# Editing a nanobody against a euryarchaeal single-stranded DNA-binding protein

The target is a single-stranded DNA-binding protein from Euryarchaeota, possibly one domain of the full protein. The site combines a helix, strands and loops, and offers both hydrophobic and charged side chains.

Target sequence: MTLQKLSLADCIRNLKEGINDFYVEVEVLNVERRMITSKGNIFVRALIKEGDTIATLVVWSSVKNTKNIEVIERNPARIRIIRPIKPSEWGTKDYNVDIWAHENITKIEEI

Starting binder, a 125-residue nanobody: QVQLVESGGGSVQAGGSLRLSCAASGSTSSIRAMGWFRQAPGKEREGVAALYIPVGITYYANSVKGRFTVSLDNAKNTVYLQMNSLKPEDTALYYCAAKVGGYLTASDPSSYNYWGQGTQVTVSA

In silico complex, binder last:
């Protein structure tokens, strides 16, 4: 692994537009039932935790690429989120989304 | 847009119990978490307990685990801190805090958006 590991809090504070070349390891506390948009995109919202920091992760995928969705829907205890994405102010009115994982940028691994 | 009012503080002998209440009003549906902090004279404000809503995940400082319990009454928009087996070291001004949106670091005062006025707890030896 050549990327820098950040804490969950530092990850969120350092998320930038574009590519974020770091990773975080977190507990998964709650995985909500998937939502499918009218355009066929799949969203899964999960609560994640590291120490006393709790945040909201949204895993977003198209129907054709669901690798990250499949990992999160197994209700894993712990995951690694590689190259997380800053939530788009455009794509969300949900003030509770702190980290996105996108099908072609982010990799989610069970650990 | 969220107002918090603490009550239930007072004086008690060591080993005793108190229950603090924090009533929330205003835009309460937006609250993601509620927490309790305390500050003794000359010390920094420290996180005591917190409850992450709606899933009910709790946080406790190590110094209070097993003695303090945070709970929520949704119908009254009120969070409680049950404090048992009180020690003189628990003497402090206790504050209620609320988090609206964003991530939470439960022990970090800067994570919270709204604060109550505080209620004094004094534990005598």
């Amino acid at each position: 692994m050549t990327l820098q590991k950040l804490s969950l809090a530092d990850c969120i504070r350092n998320l930038k537009e574009g590519i974020n070349d770091f990773y975080v390891e977190v507990e998964v506390l709650n995985v909500e039932r998937r939502m499918i948009t009218s355009k066929g995109n799949i969203f899964v919202r999960a609560l994640i935790k590291e120490g006393d920091t709790i945040a909201t992760l949204v895993v977003w995928s198209s129907v054709k690429n669901t690798k990250n969705i499949e990992v999160i829907e197994r209700n894993p205890a712990r995951i690694r989120i590689i190259r997380p994405i800053k939530p788009s102010e455009w794509g969300t009115k949900d003030y509770n989304v702190d980290i996105w994982a996108h099908e072609n940028i982010t990799k989610i691994e069970e650990i | 847009q969220v107002q918090l009012v603490e009550s239930g503080g007072g004086s008690v002998q060591a080993g005793g119990s108190l229950r603090l209440s924090c009533a929330a009003s205003g835009s309460t549906s937006s609250i993601r978490a509620m927490g309790w902090f305390r500050q003794a004279p000359g010390k920094e404000r420290e996180g005591v307990a917190a409850l992450y809503i709606p899933v009910g995940i709790t946080y406790y400082a190590n110094s209070v685990k097993g003695r303090f319990t945070v709970s929520l009454d949704n119908a009254k928009n009120t969070v409680y801190l049950q404090m048992n087996s009180l020690k003189p070291e628990d003497t402090a001004l206790y504050y209620c805090a609320a988090k609206v949106g964003g991530y939470l670091t439960a022990s970090d005062p800067s994570s919270y958006n709204y604060w109550g006025q505080g209620t004094q707890v004094t534990v005598s030896a």

Numbering is sequential along each chain, not by an antibody scheme. All structures, gains, losses and neutral effects described here are computed rather than measured.

At the start, the binder's CDR3 loop runs along the target's D52, T53 and I54, while CDR2 rests on the target's L29, L47, D52 and I54. Each trial edits the best design so far, called the incumbent, and is compared with it.

Trial 1. G101Y and A106L, both in CDR3, give a predicted gain and form the new incumbent. L106 keeps alanine's backbone hydrogen bond with the target's D52 and adds packing against I54. Y101, like the glycine, only grazes the target's N96. Elsewhere, the binder's R32 and Y59 loosen from the target's N96 and D52, respectively. The added hydrophobic contact may explain the gain, but neither edit is isolated.

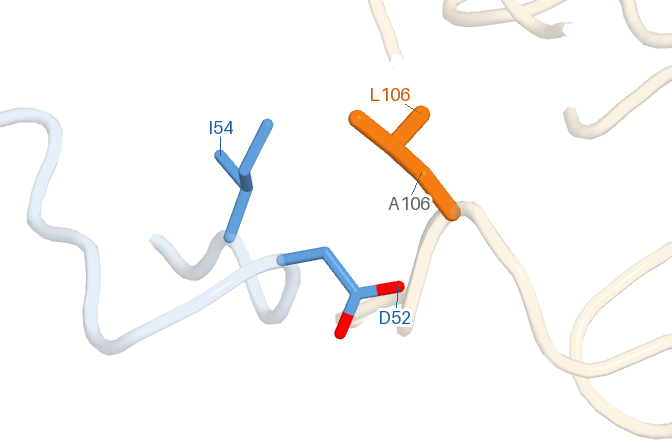
A106L beside the target's D52 and I54, with the old side chain gray, the new one orange and target residues blue. The close-ups each come from a single predicted structure, whose polar contacts are dashed; the discussion ignores those that don't recur across predictions.

Trial 2. For I57V in CDR2 with G102E in CDR3, the predicted effect is strongly negative. I57 lies against the target's L29, K49 and I54, and the backbone of G102 hydrogen-bonds to the target's N96. The variant cannot be placed reliably. Valine removes just one carbon, whereas glutamate adds bulk and charge where glycine's flexibility may matter.

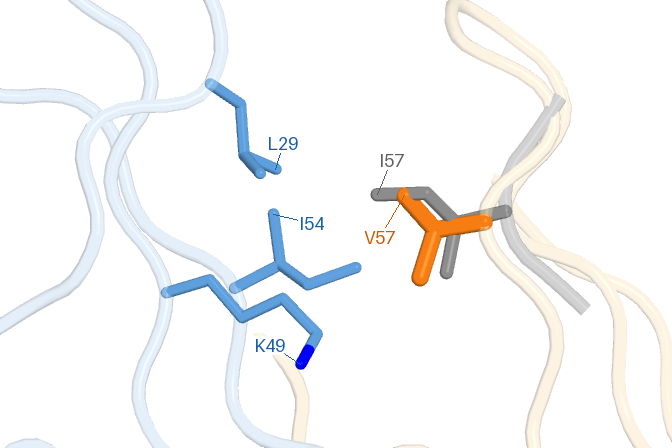
I57V with the target's L29, K49 and I54.

Trial 3. L106R and S107P in CDR3 bring a large predicted loss. Both original residues hydrogen-bond to the target's D52, and no dependable complex emerges without them. Proline lacks serine's hydroxyl and backbone NH, so it probably cannot maintain that bonding. Arginine also brings charge near the target's hydrophobic I54.

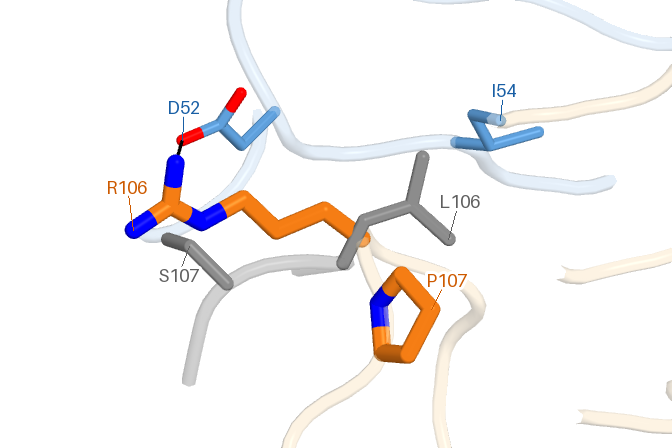
L106R and S107P near the target's D52 and I54.

Trial 4. The predicted effect of Y103K and L104K in CDR3 is sharply negative. Y103 nestles among the target's A9, I12, T53 and A55, with a backbone hydrogen bond to D98. L104 pairs its backbone with the target's I54. The variant's placement is uncertain, but a lysine seems poorly suited to the largely nonpolar surroundings of the ring.

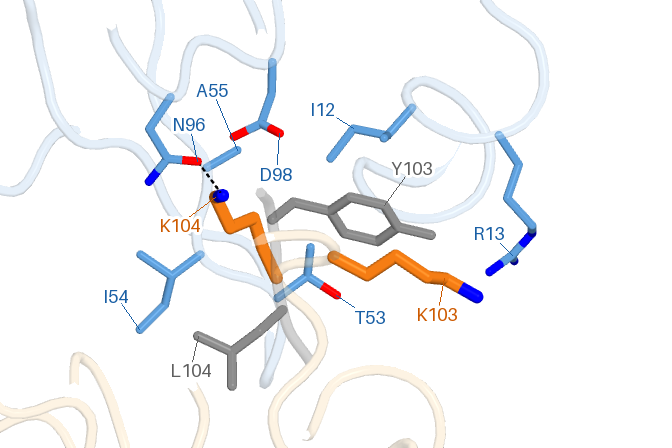
Y103K and L104K amid the target's I12, R13, I54, A55 and D98.

Trial 5. L106Y with S107F yields a predicted loss. Y106 keeps the backbone bond and makes further contact with the target's D52, but gives up packing on I54. F107 has no stable contact where serine hydrogen-bonded to D52. The binder's R32, V55 and Y59 gain contacts with the target's N96, N30 and K49, respectively, which apparently do not compensate.

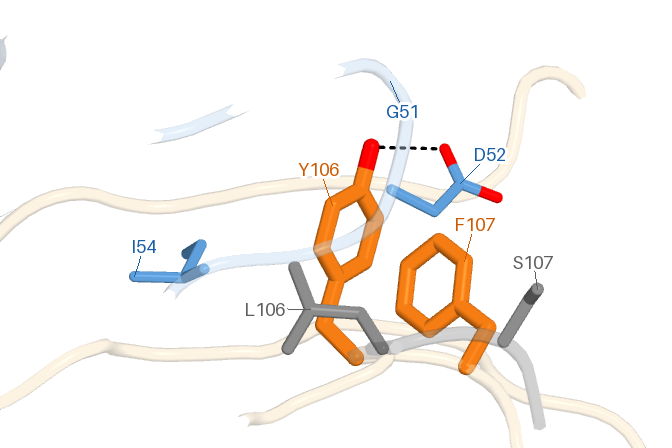
L106Y and S107F by the target's G51, D52 and I54.

Trial 6. Y103N and L104K have a negative predicted effect. N103 only brushes the target's I12 and D98, leaving the tyrosine's packing unreplaced. K104 keeps the backbone bond with the target's I54 and adds a salt bridge to D98. Only position 103 differs from trial 4, so lysine is the more damaging residue there in this background, perhaps because the target's positive R13 is near.

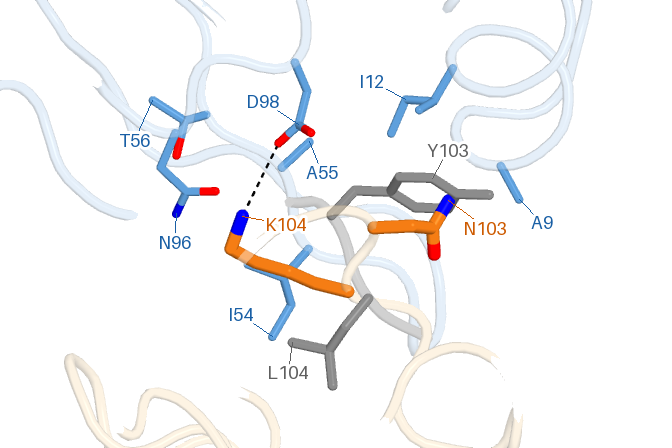
Y103N and L104K with the target's A9, I12, I54 and D98.

Trial 7. V55I in CDR2 and Y103W in CDR3 produce a large predicted loss. V55 touches the target's L47, and Y103 fits between the target's helix and strand. Both edits enlarge side chains already in contact, so crowding is plausible, although there is no trustworthy model of the complex to show it.

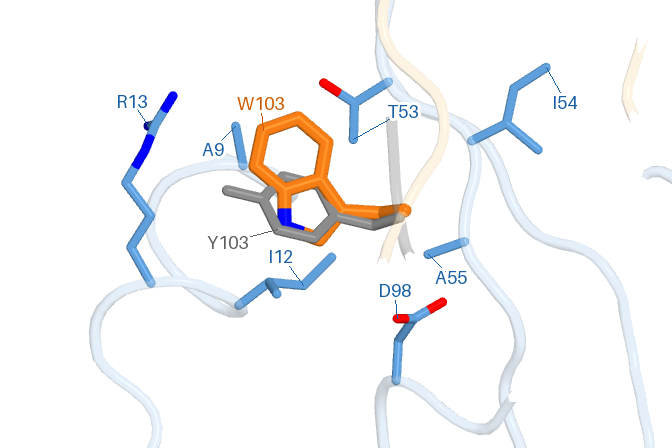
Y103W among the target's A9, I12, R13, T53 and A55.

Trial 8. With G102S and T105L in CDR3, the predicted effect is strongly negative. The incumbent's T105 hydrogen-bonds to the target's T53 and leans on D52. Leucine has no hydroxyl to offer, and serine may restrict the backbone that reaches the target's N96. The binding geometry is unresolved, and either edit could be responsible.

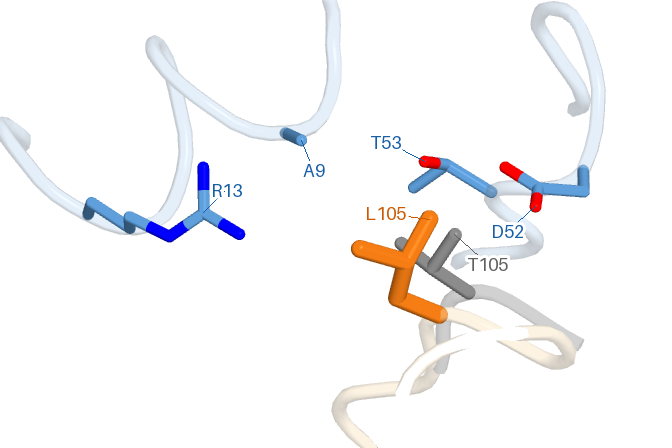
T105L near the target's A9, R13, D52 and T53.

Trial 9. R32D in CDR1 and T105A in CDR3 lead to a steep predicted loss, with no credible placement. R32 only skims the target's L47, T56 and N96, though reversing its charge could still matter. Alanine removes the hydroxyl that bonds to the target's T53, along with some of the bulk against D52.

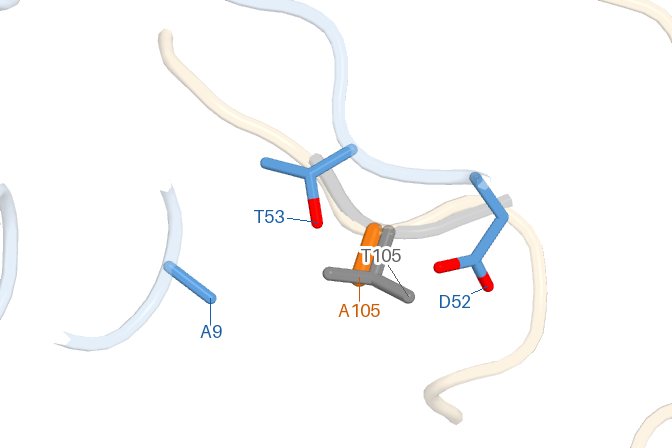
T105A beside the target's A9, D52 and T53.

Trial 10. I57D with T105I is a large predicted loss, and the complex is again poorly defined. Aspartate puts a charge by the target's hydrophobic L29 and I54. Isoleucine retains threonine's branching but cannot form its side-chain hydrogen bond to the target's T53. Either could be costly.

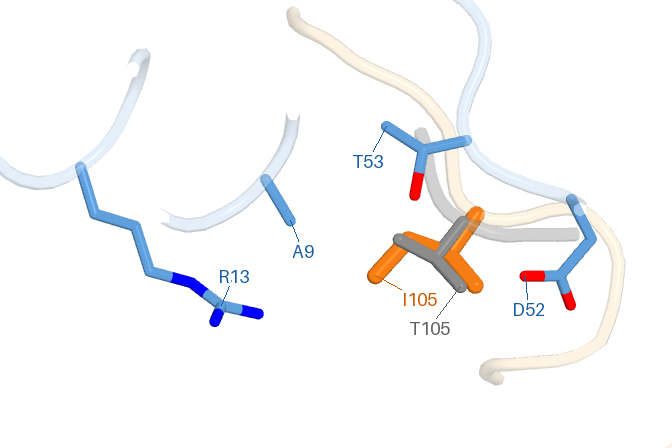
T105I with the target's A9, R13, D52 and T53.

Trial 11. Y59V in CDR2 and G102M in CDR3 have a strongly negative predicted effect, leaving the binder without a reliable position. Y59 is only in light contact with the target's D52, so little direct packing is at stake. Suspicion falls more on replacing G102, whose backbone bonds to the target's N96, though the edits are not separated.

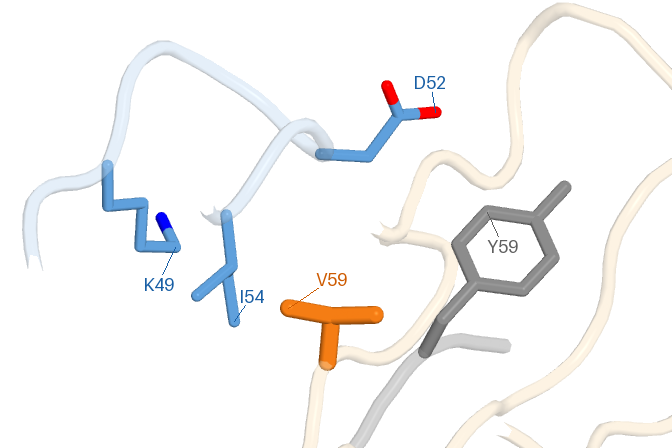
Y59V near the target's K49, D52 and I54.

Trial 12. A large predicted loss follows R32Y and Y103R. The first alters a marginal contact, while the second replaces the ring against the target's A9, I12 and A55 with a positive side chain near R13. Poorer packing and charge repulsion are plausible causes, but the modelled arrangement is too uncertain to confirm them.

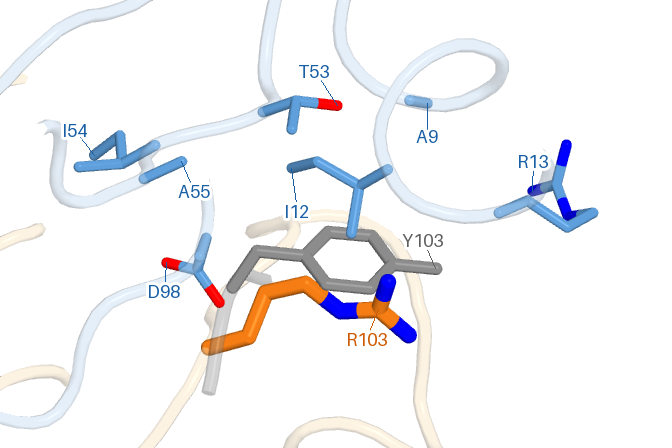
Y103R amid the target's A9, I12, R13, A55 and D98.

Trial 13. Combining Y103R and T105I gives a heavily negative predicted effect and no convincing complex. The target's T53 would lose both the ring that covers it and the hydroxyl that bonds to it. Each edit has appeared before with another partner, but neither is tested alone.

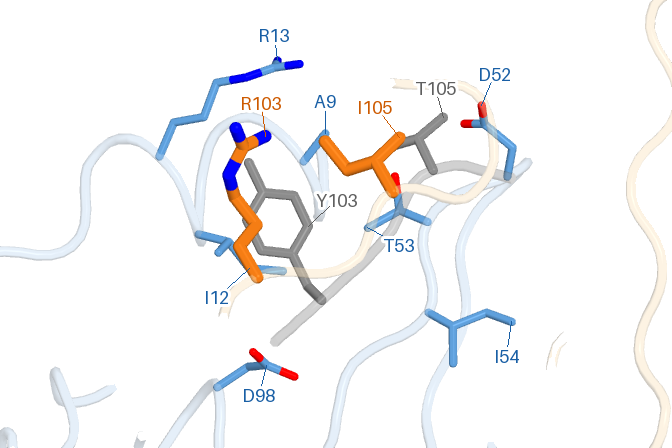
Y103R and T105I around the target's I12, R13, D52 and T53.

Trial 14. G102V and T105S result in a large predicted loss, without a settled binding geometry. Serine retains a hydroxyl that could reach the target's T53, yet this does not protect the pair. Branched valine may distort the backbone facing the target's N96, or threonine's methyl group may matter too.

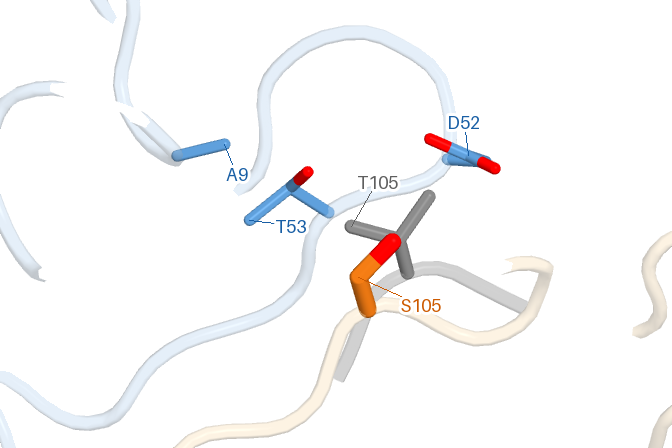
T105S next to the target's A9, D52 and T53.

Trial 15. I57K and L104V give a large predicted gain, and both pass into the incumbent. K57 still rests on the target's L29 but loses isoleucine's contacts with K49 and I54. V104 preserves the backbone bond with the target's I54, and the binder's Y101 now packs against the target's N96. Valine's preference for extended backbones might help, but the contacts do not explain so large a gain.

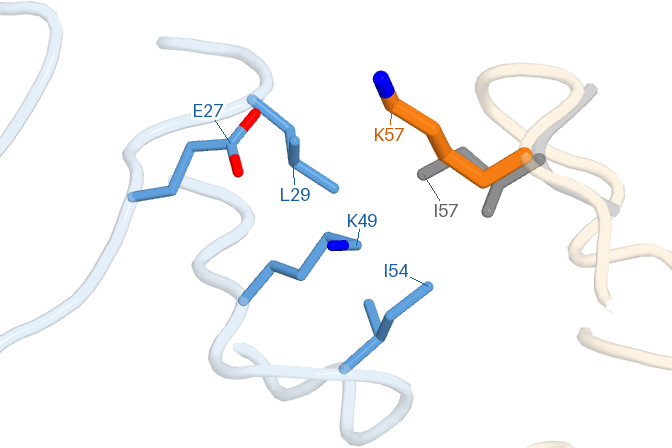
I57K with the target's E27, L29, K49 and I54.

Trial 16. The predicted effect of K57V and K99H is positive, and both are kept. V57 restores packing on the target's K49 and I54 while retaining L29. Position 99, in CDR3, has no persistent target contact before or after. The binder's V55 and Y59 settle against the target's L47 and D52, respectively, while Y101 loosens from the target's N96. Restored packing is a plausible cause, though not isolated. Valine's tolerance here also points to G102E as the likelier problem in trial 2.

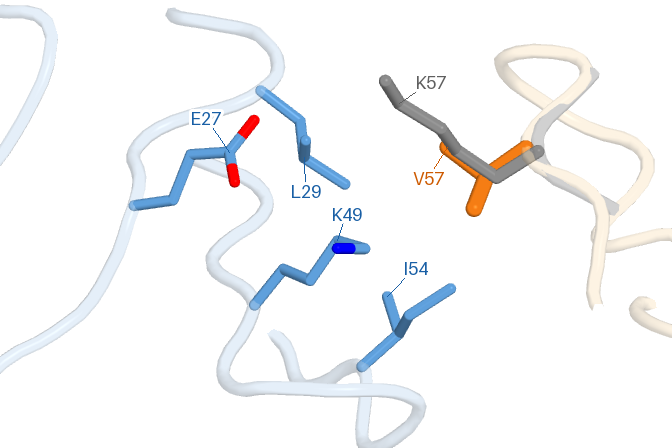
K57V with the target's E27, L29, K49 and I54.

The best design overall is that of trial 16, carrying I57V, K99H, G101Y, L104V and A106L relative to the start. It shows a large predicted gain over the starting binder, and its interface is modelled with confidence.

Final sequence: QVQLVESGGGSVQAGGSLRLSCAASGSTSSIRAMGWFRQAPGKEREGVAALYIPVGVTYYANSVKGRFTVSLDNAKNTVYLQMNSLKPEDTALYYCAAHVYGYVTLSDPSSYNYWGQGTQVTVSA

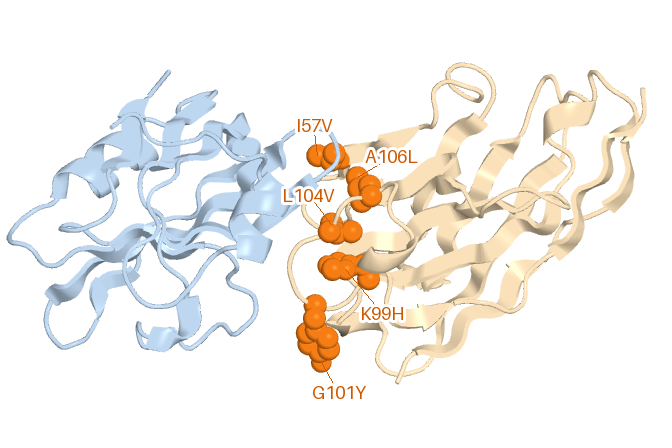
The whole final complex, with the target pale blue, the binder pale orange and side chains that differ from the start as orange spheres.

The predictions favor a CDR3 whose backbone pairs with the target's I54 and D52 through positions 104 and 106, where the best design has valine and leucine. They favor tyrosine at 103, packed among the target's A9, I12, T53 and A55 and hydrogen-bonded to R13. Glycine at 102, threonine at 105 and serine at 107 maintain hydrogen bonds to the target's N96, T53 and D52, respectively. In CDR2, Y52, V55 and V57 together cover the target's L29, L47 and I54, with a compact hydrophobic residue preferred at 57, although lysine is tolerated.

The predictions disfavor charged, smaller or larger replacements for the binder's Y103, any tested side chain at 102, replacing T105, and proline or phenylalanine at 107. Because every trial pairs edits, these preferences are inferred from recurring patterns and are not proof about single residues.